# Side-chain substitutions in a minibinder against a Pseudoalteromonas HPt domain-containing protein

Target sequence: MESNNAQLTRLNQQTLIDLIGEDLPTIAKFQRDFVTQAESSCKLFLSAYSNAAYPELKEHAHFLKTSARAIGAERCSEYLAQLEEAALSADRQHCRSLLINIAQEVKALNALIN

Starting binder sequence: MTPPQADIAEYTELLREIWGDSPEMRQLLDDYEKLTEEAAKLANTPEEQEEWLQKALAIGNEVIEKILEIRRAQ

Predicted starting complex, target first:
Amino acid sequence: MESNNAQLTRLNQQTLIDLIGEDLPTIAKFQRDFVTQAESSCKLFLSAYSNAAYPELKEHAHFLKTSARAIGAERCSEYLAQLEEAALSADRQHCRSLLINIAQEVKALNALIN
Amino acid sequence: MTPPQADIAEYTELLREIWGDSPEMRQLLDDYEKLTEEAAKLANTPEEQEEWLQKALAIGNEVIEKILEIRRAQ
Repeated sequence: MESNNAQLTRLNQQTLIDLIGEDLPTIAKFQRDFVTQAESSCKLFLSAYSNAAYPELKEHAHFLKTSARAIGAERCSEYLAQLEEAALSADRQHCRSLLINIAQEVKALNALIN
Repeated sequence: MTPPQADIAEYTELLREIWGDSPEMRQLLDDYEKLTEEAAKLANTPEEQEEWLQKALAIGNEVIEKILEIRRAQ
């Protein structure tokens, strides 16, 4: 699958509107909660990566990916899907690049949401 | 097998790349690196090296939390 992250929306507001309507305060709360979860997940990614614990890295990436999709964080979700695949392959260099990309995307989401 | 210190060096490099945005954050990471390098000199057996690695990662998590607190205050 070709990576097309530049064409993906950083935060697709329509995803949550389609699910729960235009309840903007609730949407904002879900988005803030995702950023908190994502920051915690990045710590788990780095720890698992440093321990070469690729099955744990894959599971952490999968868990956050589910949340990213739910709130419309499409670029973040794509990076996380790629991290799952890289971890399955034990592709250490690709995992490293993706960890940096994910952390940068989480930072950009935090600035956008908060 | 590469010693735990090589893993911490890469871990610290990643911390700098991800969270080394400001002089204050970089100073915390410099202090962390110095601490872990000094502690590594005391880890001479494989068991001591593993214990050192886990302590260094735990302290690294605390440093990340402090950096995130600084970011939220800025």

The target was an HPt domain-containing protein from Pseudoalteromonas, possibly a single domain of it, and the binder was a helical miniprotein of 74 residues. All structures and binding effects described here were computed, and none was measured.

The site lay on the target's helices, where Cys42, Leu46, Tyr49, Leu99, Ile100 and Ala103 formed a largely nonpolar surface. Around it were the polar Ser47, Ser50 and Asn51, the acidic Glu39, and the basic Lys43, Arg92, Arg96 and Lys107. The binder's first helix covered the nonpolar surface and reached the arginines, while its third helix ran past target Ser50, Lys43 and Glu39. Each variant was made from and compared with the best design so far, called the current lead.

## Contacts along the first and third helices

Binder Leu68, in the third helix, rested against target Glu39. When Leu68→Lys was modeled, the complex was strongly destabilized. No reliable binding pose emerged, although lysine could in principle pair with glutamate. The nonpolar bulk of leucine may have mattered more here than an opposite charge.

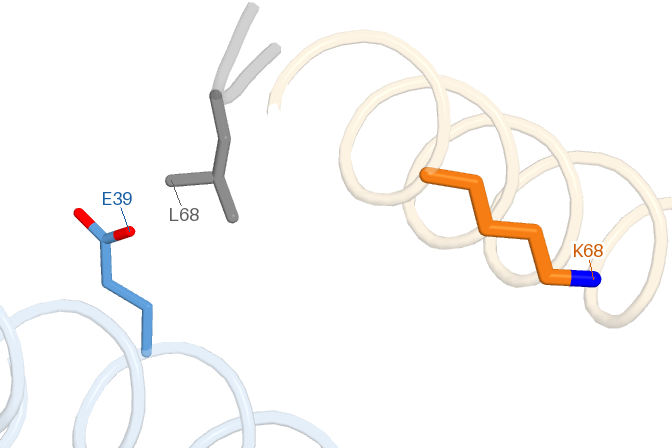
Leu68→Lys is overlaid on the earlier design's pose near target Glu39, with the old side chain in gray, the new one in orange and the target in blue. Each close-up shows one of several predicted models, with close polar atoms joined by dashes; the description keeps to bonds found in a majority of the models.

In the first helix, binder Glu10 lay against target Tyr49, hydrogen-bonded to it, and formed salt bridges with target Arg92 and Arg96. For Glu10→Lys, binding was expected to fall sharply. The variant could not be placed on the target with confidence. Reversing the charge probably turned attraction to the arginines into repulsion.

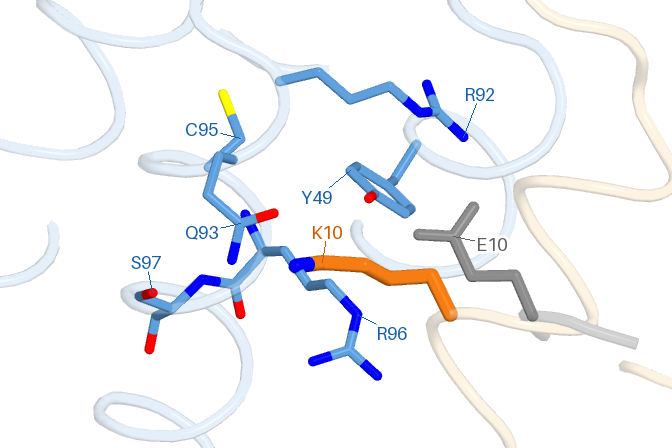
Glu10→Lys is overlaid on the earlier design's pose among target residues including Tyr49, Arg92 and Arg96.

Binder Leu57, in the third helix, sat against target Ser50. Introducing Leu57→Gln was predicted to make binding much weaker. The resulting pose was too uncertain to assign contacts. Although serine is polar, leucine may have supplied a close fit that the more flexible, water-seeking glutamine could not reproduce.

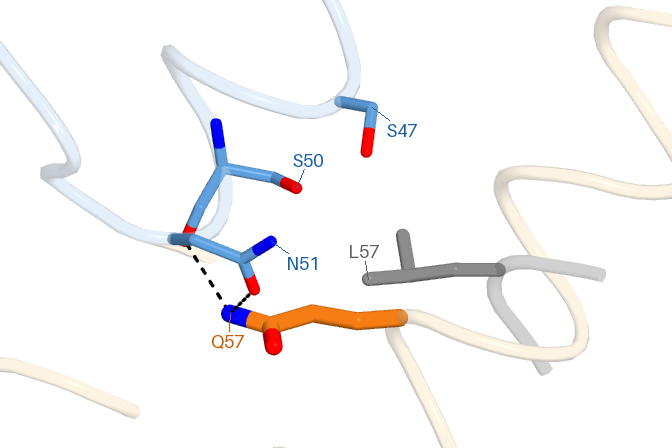
Leu57→Gln is shown with target Ser47, Ser50 and Asn51.

Binder Trp19, at the end of the first helix, pressed against target Cys42 and Leu46. The Trp19→Tyr variant showed far better predicted binding and became the current lead. Tyrosine only grazed those residues, but binder Ile18 gained contact with target Ile100, and binder Asn61 with target Lys43. A backbone hydrogen bond from Ile18 to target Lys107 was lost. The smaller ring may have let both helices settle more favorably on the target.

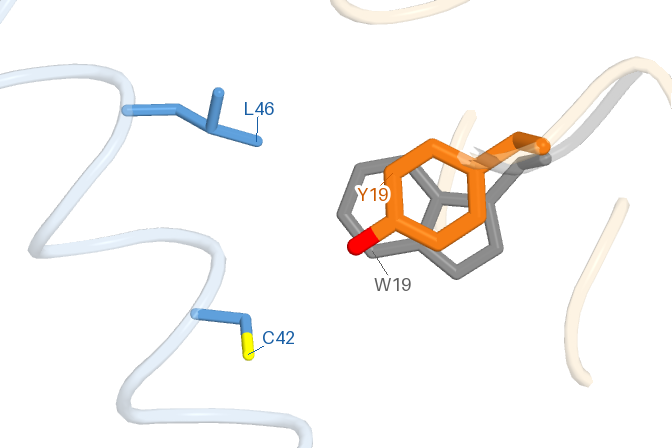
Trp19→Tyr is shown with target Cys42 and Leu46.

Binder Leu14, in the first helix, nestled among target Leu46, Tyr49, Arg96 and Ile100. In the computed complex, the Leu14→Ile variant bound far less favorably than the current lead. It yielded no dependable pose, so contacts could not explain the loss. Isoleucine branches closer to the backbone than leucine, a small change of shape that this particular lead may have been unable to absorb.

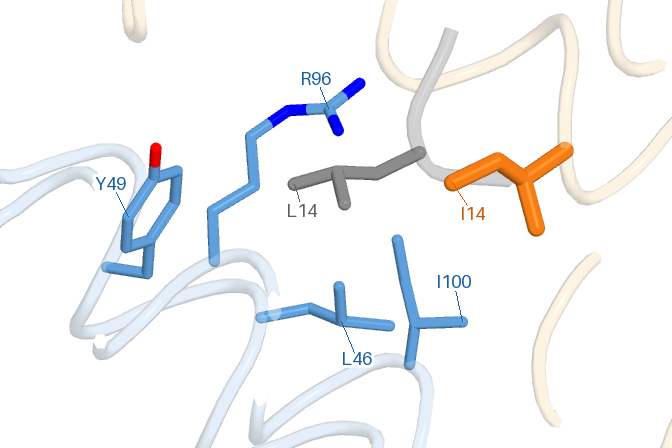
Leu14→Ile is overlaid on the earlier design's pose with target Leu46, Tyr49, Arg96 and Ile100.

## The second helix

Binder Ala39 had no persistent contact with the target. The sequence containing Ala39→Gln was predicted to bind about as tightly as the current lead, and the substitution was not kept. Glutamine also stayed clear of the target, which probably left its amide with nothing to contribute.

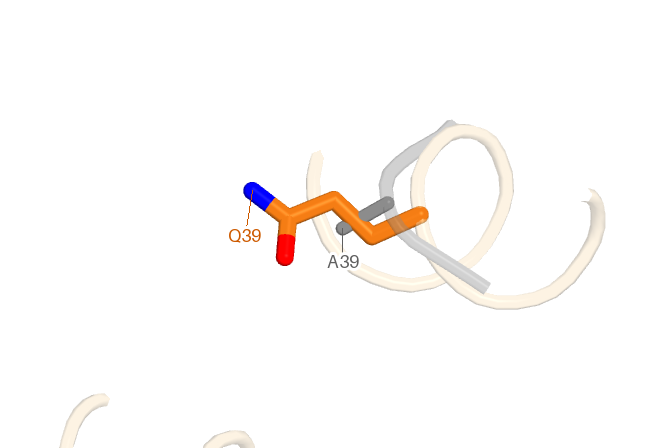
Ala39→Gln is shown with no target residue near enough to draw.

Binder Tyr32 likewise lacked a steady partner on the target. When Tyr32→Phe was modeled, the complex was essentially unaffected, and tyrosine was retained. Phenylalanine made no lasting contact either, suggesting that the hydroxyl group played little part in recognition.

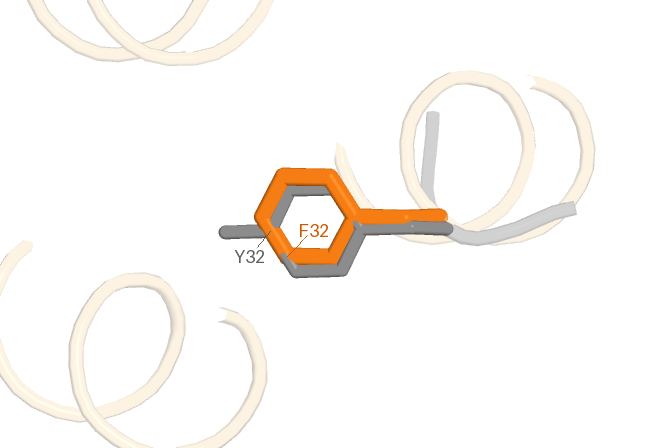
Tyr32→Phe is shown with no target residue in drawing range.

## The nonpolar surface and its margins

Binder Ile18, in the first helix, lay against target Leu46, Ile100 and Ala103. For Ile18→Leu, binding was expected to fall steeply. The binder shifted on the target, and Leu18 held no steady contact. Since the two side chains are equal in size and similarly nonpolar, the fit probably depended on the shape of isoleucine.

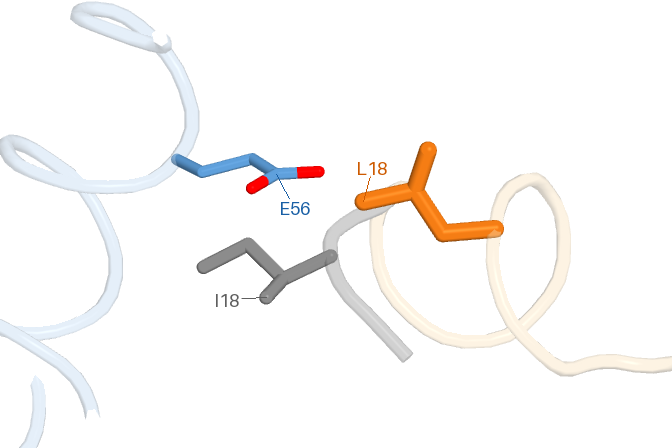
Ile18→Leu is shown near target Glu56, with the earlier binder overlaid on the new pose.

In the current lead, binder Leu68 still leaned on target Glu39. Introducing Leu68→Gln was predicted to weaken binding greatly. The pose moved, and Gln68 found no stable partner. Binder Glu17 and Ile18 lost contact with target Ile100, and binder Tyr11 replaced Glu10 in packing against target Tyr49. New backbone hydrogen bonds, from binder Thr2 to target Ser50 and binder Glu10 to target Arg96, did not compensate. Together with the lysine result, this suggested that a nonpolar residue at position 68 helped hold the binder in place.

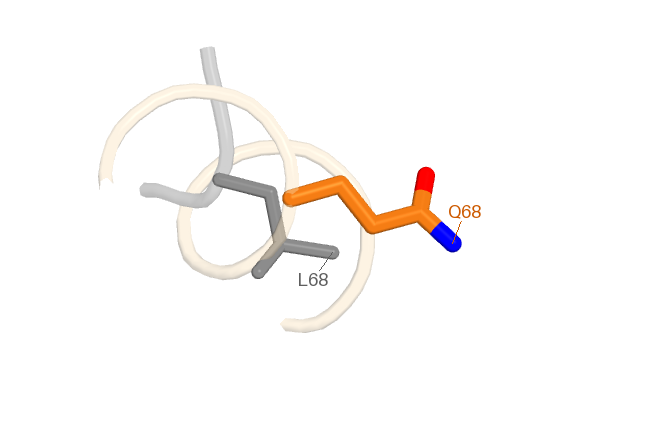
Leu68→Gln is shown with the earlier binder overlaid on the new pose and no target residue near enough to draw.

Binder Asp7, early in the first helix, only brushed target Ser50. The Asp7→Ala variant showed better predicted binding and became the current lead, now carrying Asp7→Ala + Trp19→Tyr. Alanine touched Ser50 just as lightly, so the contacts did not explain the gain. It may have stabilized the helix, which it favors more than aspartate does, or avoided the cost of partly burying a charge.

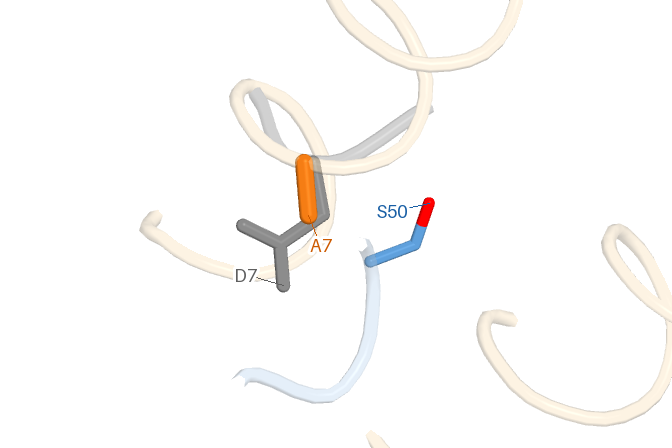
Asp7→Ala is shown with target Ser50.

## The polar rim and the binder's C-terminus

Binder Arg71, in the third helix, lay against target Lys107, bringing positive charges close together. In the computed complex, the Arg71→Asp variant bound about as favorably as the current lead and was not carried forward. Asp71 made only glancing contact with target Asn110, while binder Ile18 regained its backbone hydrogen bond to target Lys107. Aspartate formed no salt bridge with the lysine, and any relief from repulsion may have been offset by lost packing.

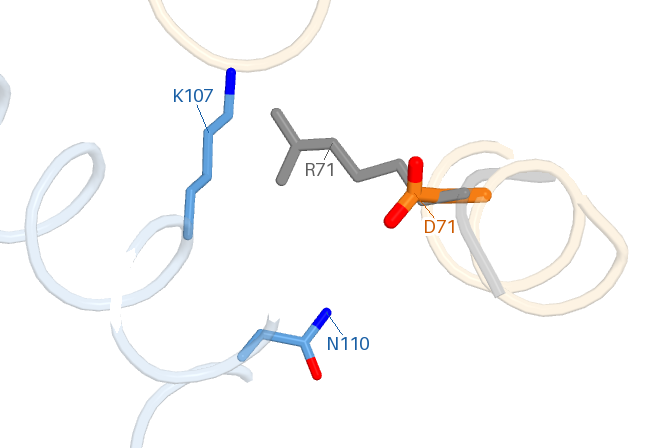
Arg71→Asp is shown with target Lys107 and Asn110.

Binder Asp21, in the loop after the first helix, formed a salt bridge with target Lys107. The sequence containing Asp21→Glu had roughly unchanged predicted affinity, so aspartate stayed. Glutamate preserved the bridge and also lay along the lysine. The flexible target side chain apparently accommodated an acid of either length.

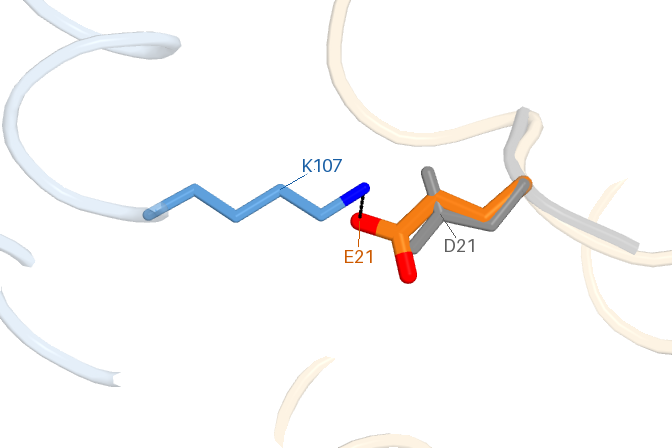
Asp21→Glu is shown with target Lys107.

In the current lead, binder Gln54 in the third helix hydrogen-bonded to target Asn51. When Gln54→Phe was modeled, the stability of the complex was about the same, and the substitution was not adopted. Phenylalanine gave up the bond and made no steady contact in its place, implying that the bond contributed little.

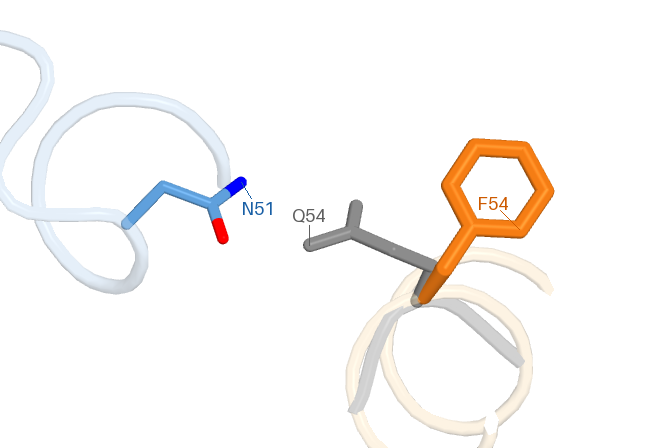
Gln54→Phe is shown with target Asn51.

Gln54→Glu replaced the same partner of target Asn51 with an acid of similar shape. Binding was expected to hold, and the current lead was unchanged. Glutamate kept the hydrogen bond. Similar outcomes with and without that bond suggested a permissive position, perhaps because water could satisfy Asn51 equally well.

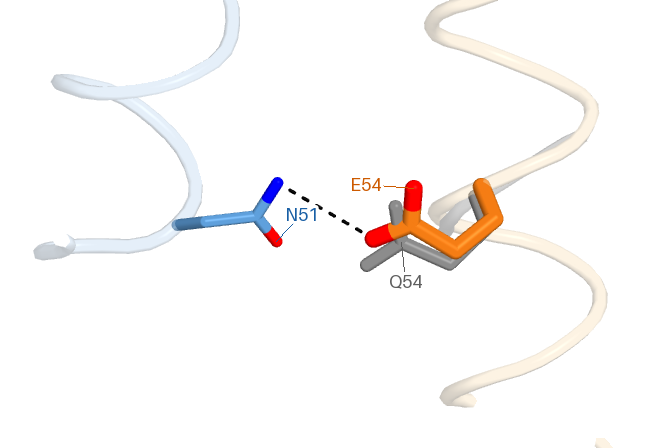
Gln54→Glu is shown with target Asn51.

Binder Ala73, at the end of the third helix, made no sustained contact with the target. Introducing Ala73→Lys was predicted to make little difference to binding, and alanine was kept. The lysine did not engage the target either, so its charge was probably too remote to matter.

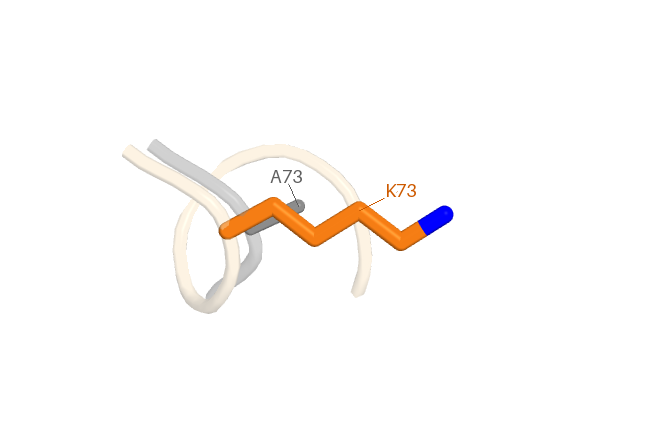
Ala73→Lys is shown with no target residue close enough to appear.

## Around target Ile100 and Lys43

Binder Leu14 remained in contact with target Leu46, Tyr49, Arg96 and Ile100. The Leu14→Gln variant showed far poorer predicted binding. No trustworthy pose was obtained. Burying an amide in these largely nonpolar surroundings would probably strip it of water without supplying adequate hydrogen bonds in return.

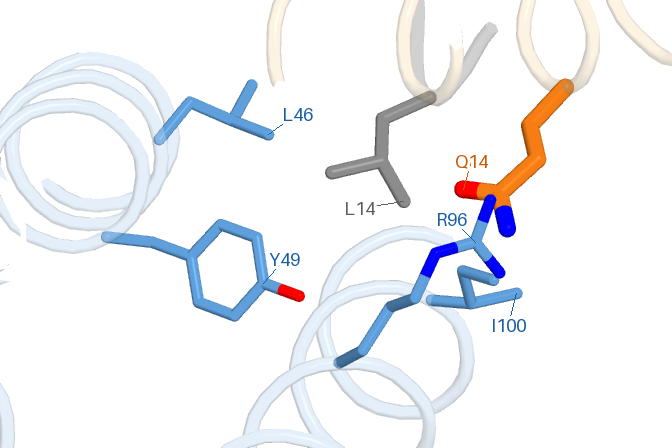
Leu14→Gln is overlaid on the earlier design's pose with target Leu46, Tyr49, Arg96 and Ile100.

Leu14→Ile was then made again within the same cluster of target residues, this time in a binder carrying Ala7. In the computed complex, the variant bound about as favorably as the current lead, and leucine was retained. Ile14 kept the contacts with target Leu46, Tyr49, Arg96 and Ile100. This variant differed from the earlier, strongly disfavored isoleucine variant only at position 7. Ala7 may therefore have made the interface robust enough to tolerate a change of shape at position 14, though not a polar side chain.

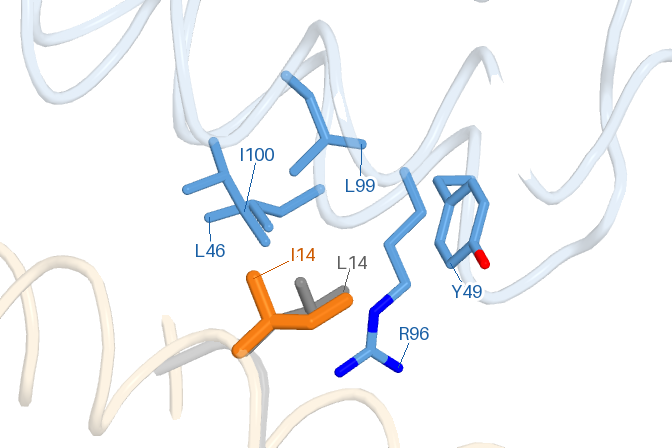
Leu14→Ile is shown with target Leu46, Tyr49, Arg96, Leu99 and Ile100.

Binder Glu65, in the third helix, formed a salt bridge with target Lys43. The sequence containing Glu65→Asp was predicted to bind with much the same tightness and did not replace the current lead. The shorter acid still reached the lysine, suggesting that side-chain length was not critical to this pairing.

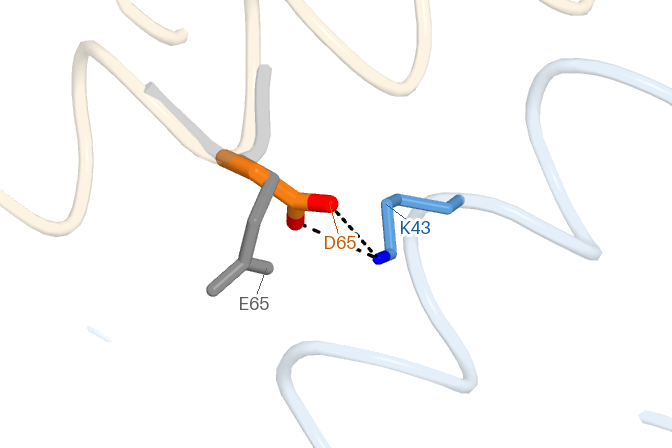
Glu65→Asp is shown with target Lys43.

Binder Glu17, in the first helix, rested on target Ile100. When Glu17→Arg was modeled, the complex was severely destabilized. The binder's placement became uncertain, leaving no contacts to interpret. Although Glu17 had formed no salt bridge, target Arg96 lay nearby, and a bulky positive side chain may have been repelled from this basic side of the site.

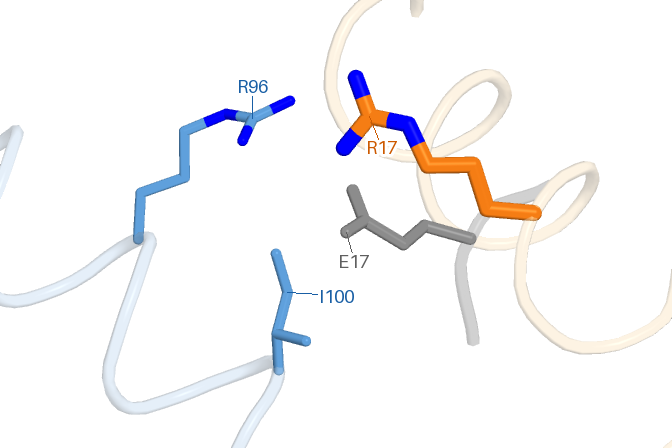
Glu17→Arg is overlaid on the earlier design's pose with target Arg96 and Ile100.

## The whole interface

The best design of the series carried Asp7→Ala + Trp19→Tyr, and its predicted binding was far better than that of the starting binder. Its interface was modeled with confidence.

Final binder sequence: MTPPQAAIAEYTELLREIYGDSPEMRQLLDDYEKLTEEAAKLANTPEEQEEWLQKALAIGNEVIEKILEIRRAQ

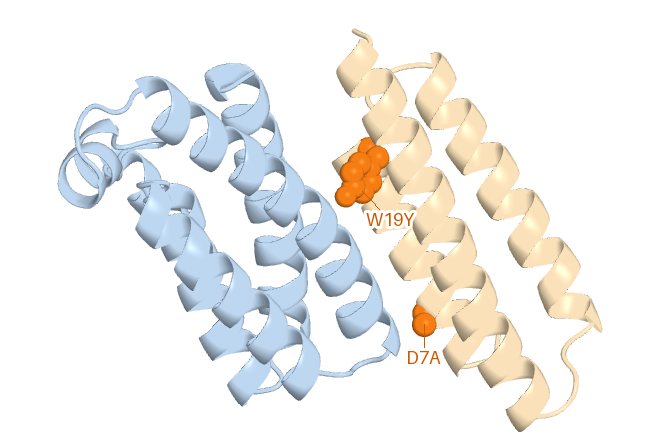
The whole final complex is shown with the target in pale blue, the binder in pale orange and the side chains from Asp7→Ala + Trp19→Tyr as orange spheres.

The predictions favored a binder that covered target Leu46 and Ile100 with well-fitted aliphatic side chains. Leucine was the safest choice at binder position 14, where isoleucine was tolerated only alongside Ala7, and position 18 strongly preferred isoleucine to leucine. Leucines at binder positions 57 and 68 appeared to anchor the third helix, even though their target partners were polar or charged. Both gains came from smaller side chains that touched the target only lightly: tyrosine in place of tryptophan at 19 and alanine in place of aspartate at 7.

Around this core, the favored designs set acids against the target's basic residues. Binder Glu10 paired with target Arg92 and Arg96, and the untested binder Glu13 also met Arg96. Either acid served at binder position 21, opposite target Lys107, and at 65, opposite target Lys43. Binder positions 32, 39, 54, 71 and 73 accepted the substitutions tried with little effect. The predictions argued most strongly against positive charge at binder positions 10 and 17, leucine at 18, and polar replacements for the leucines at 14, 57 and 68.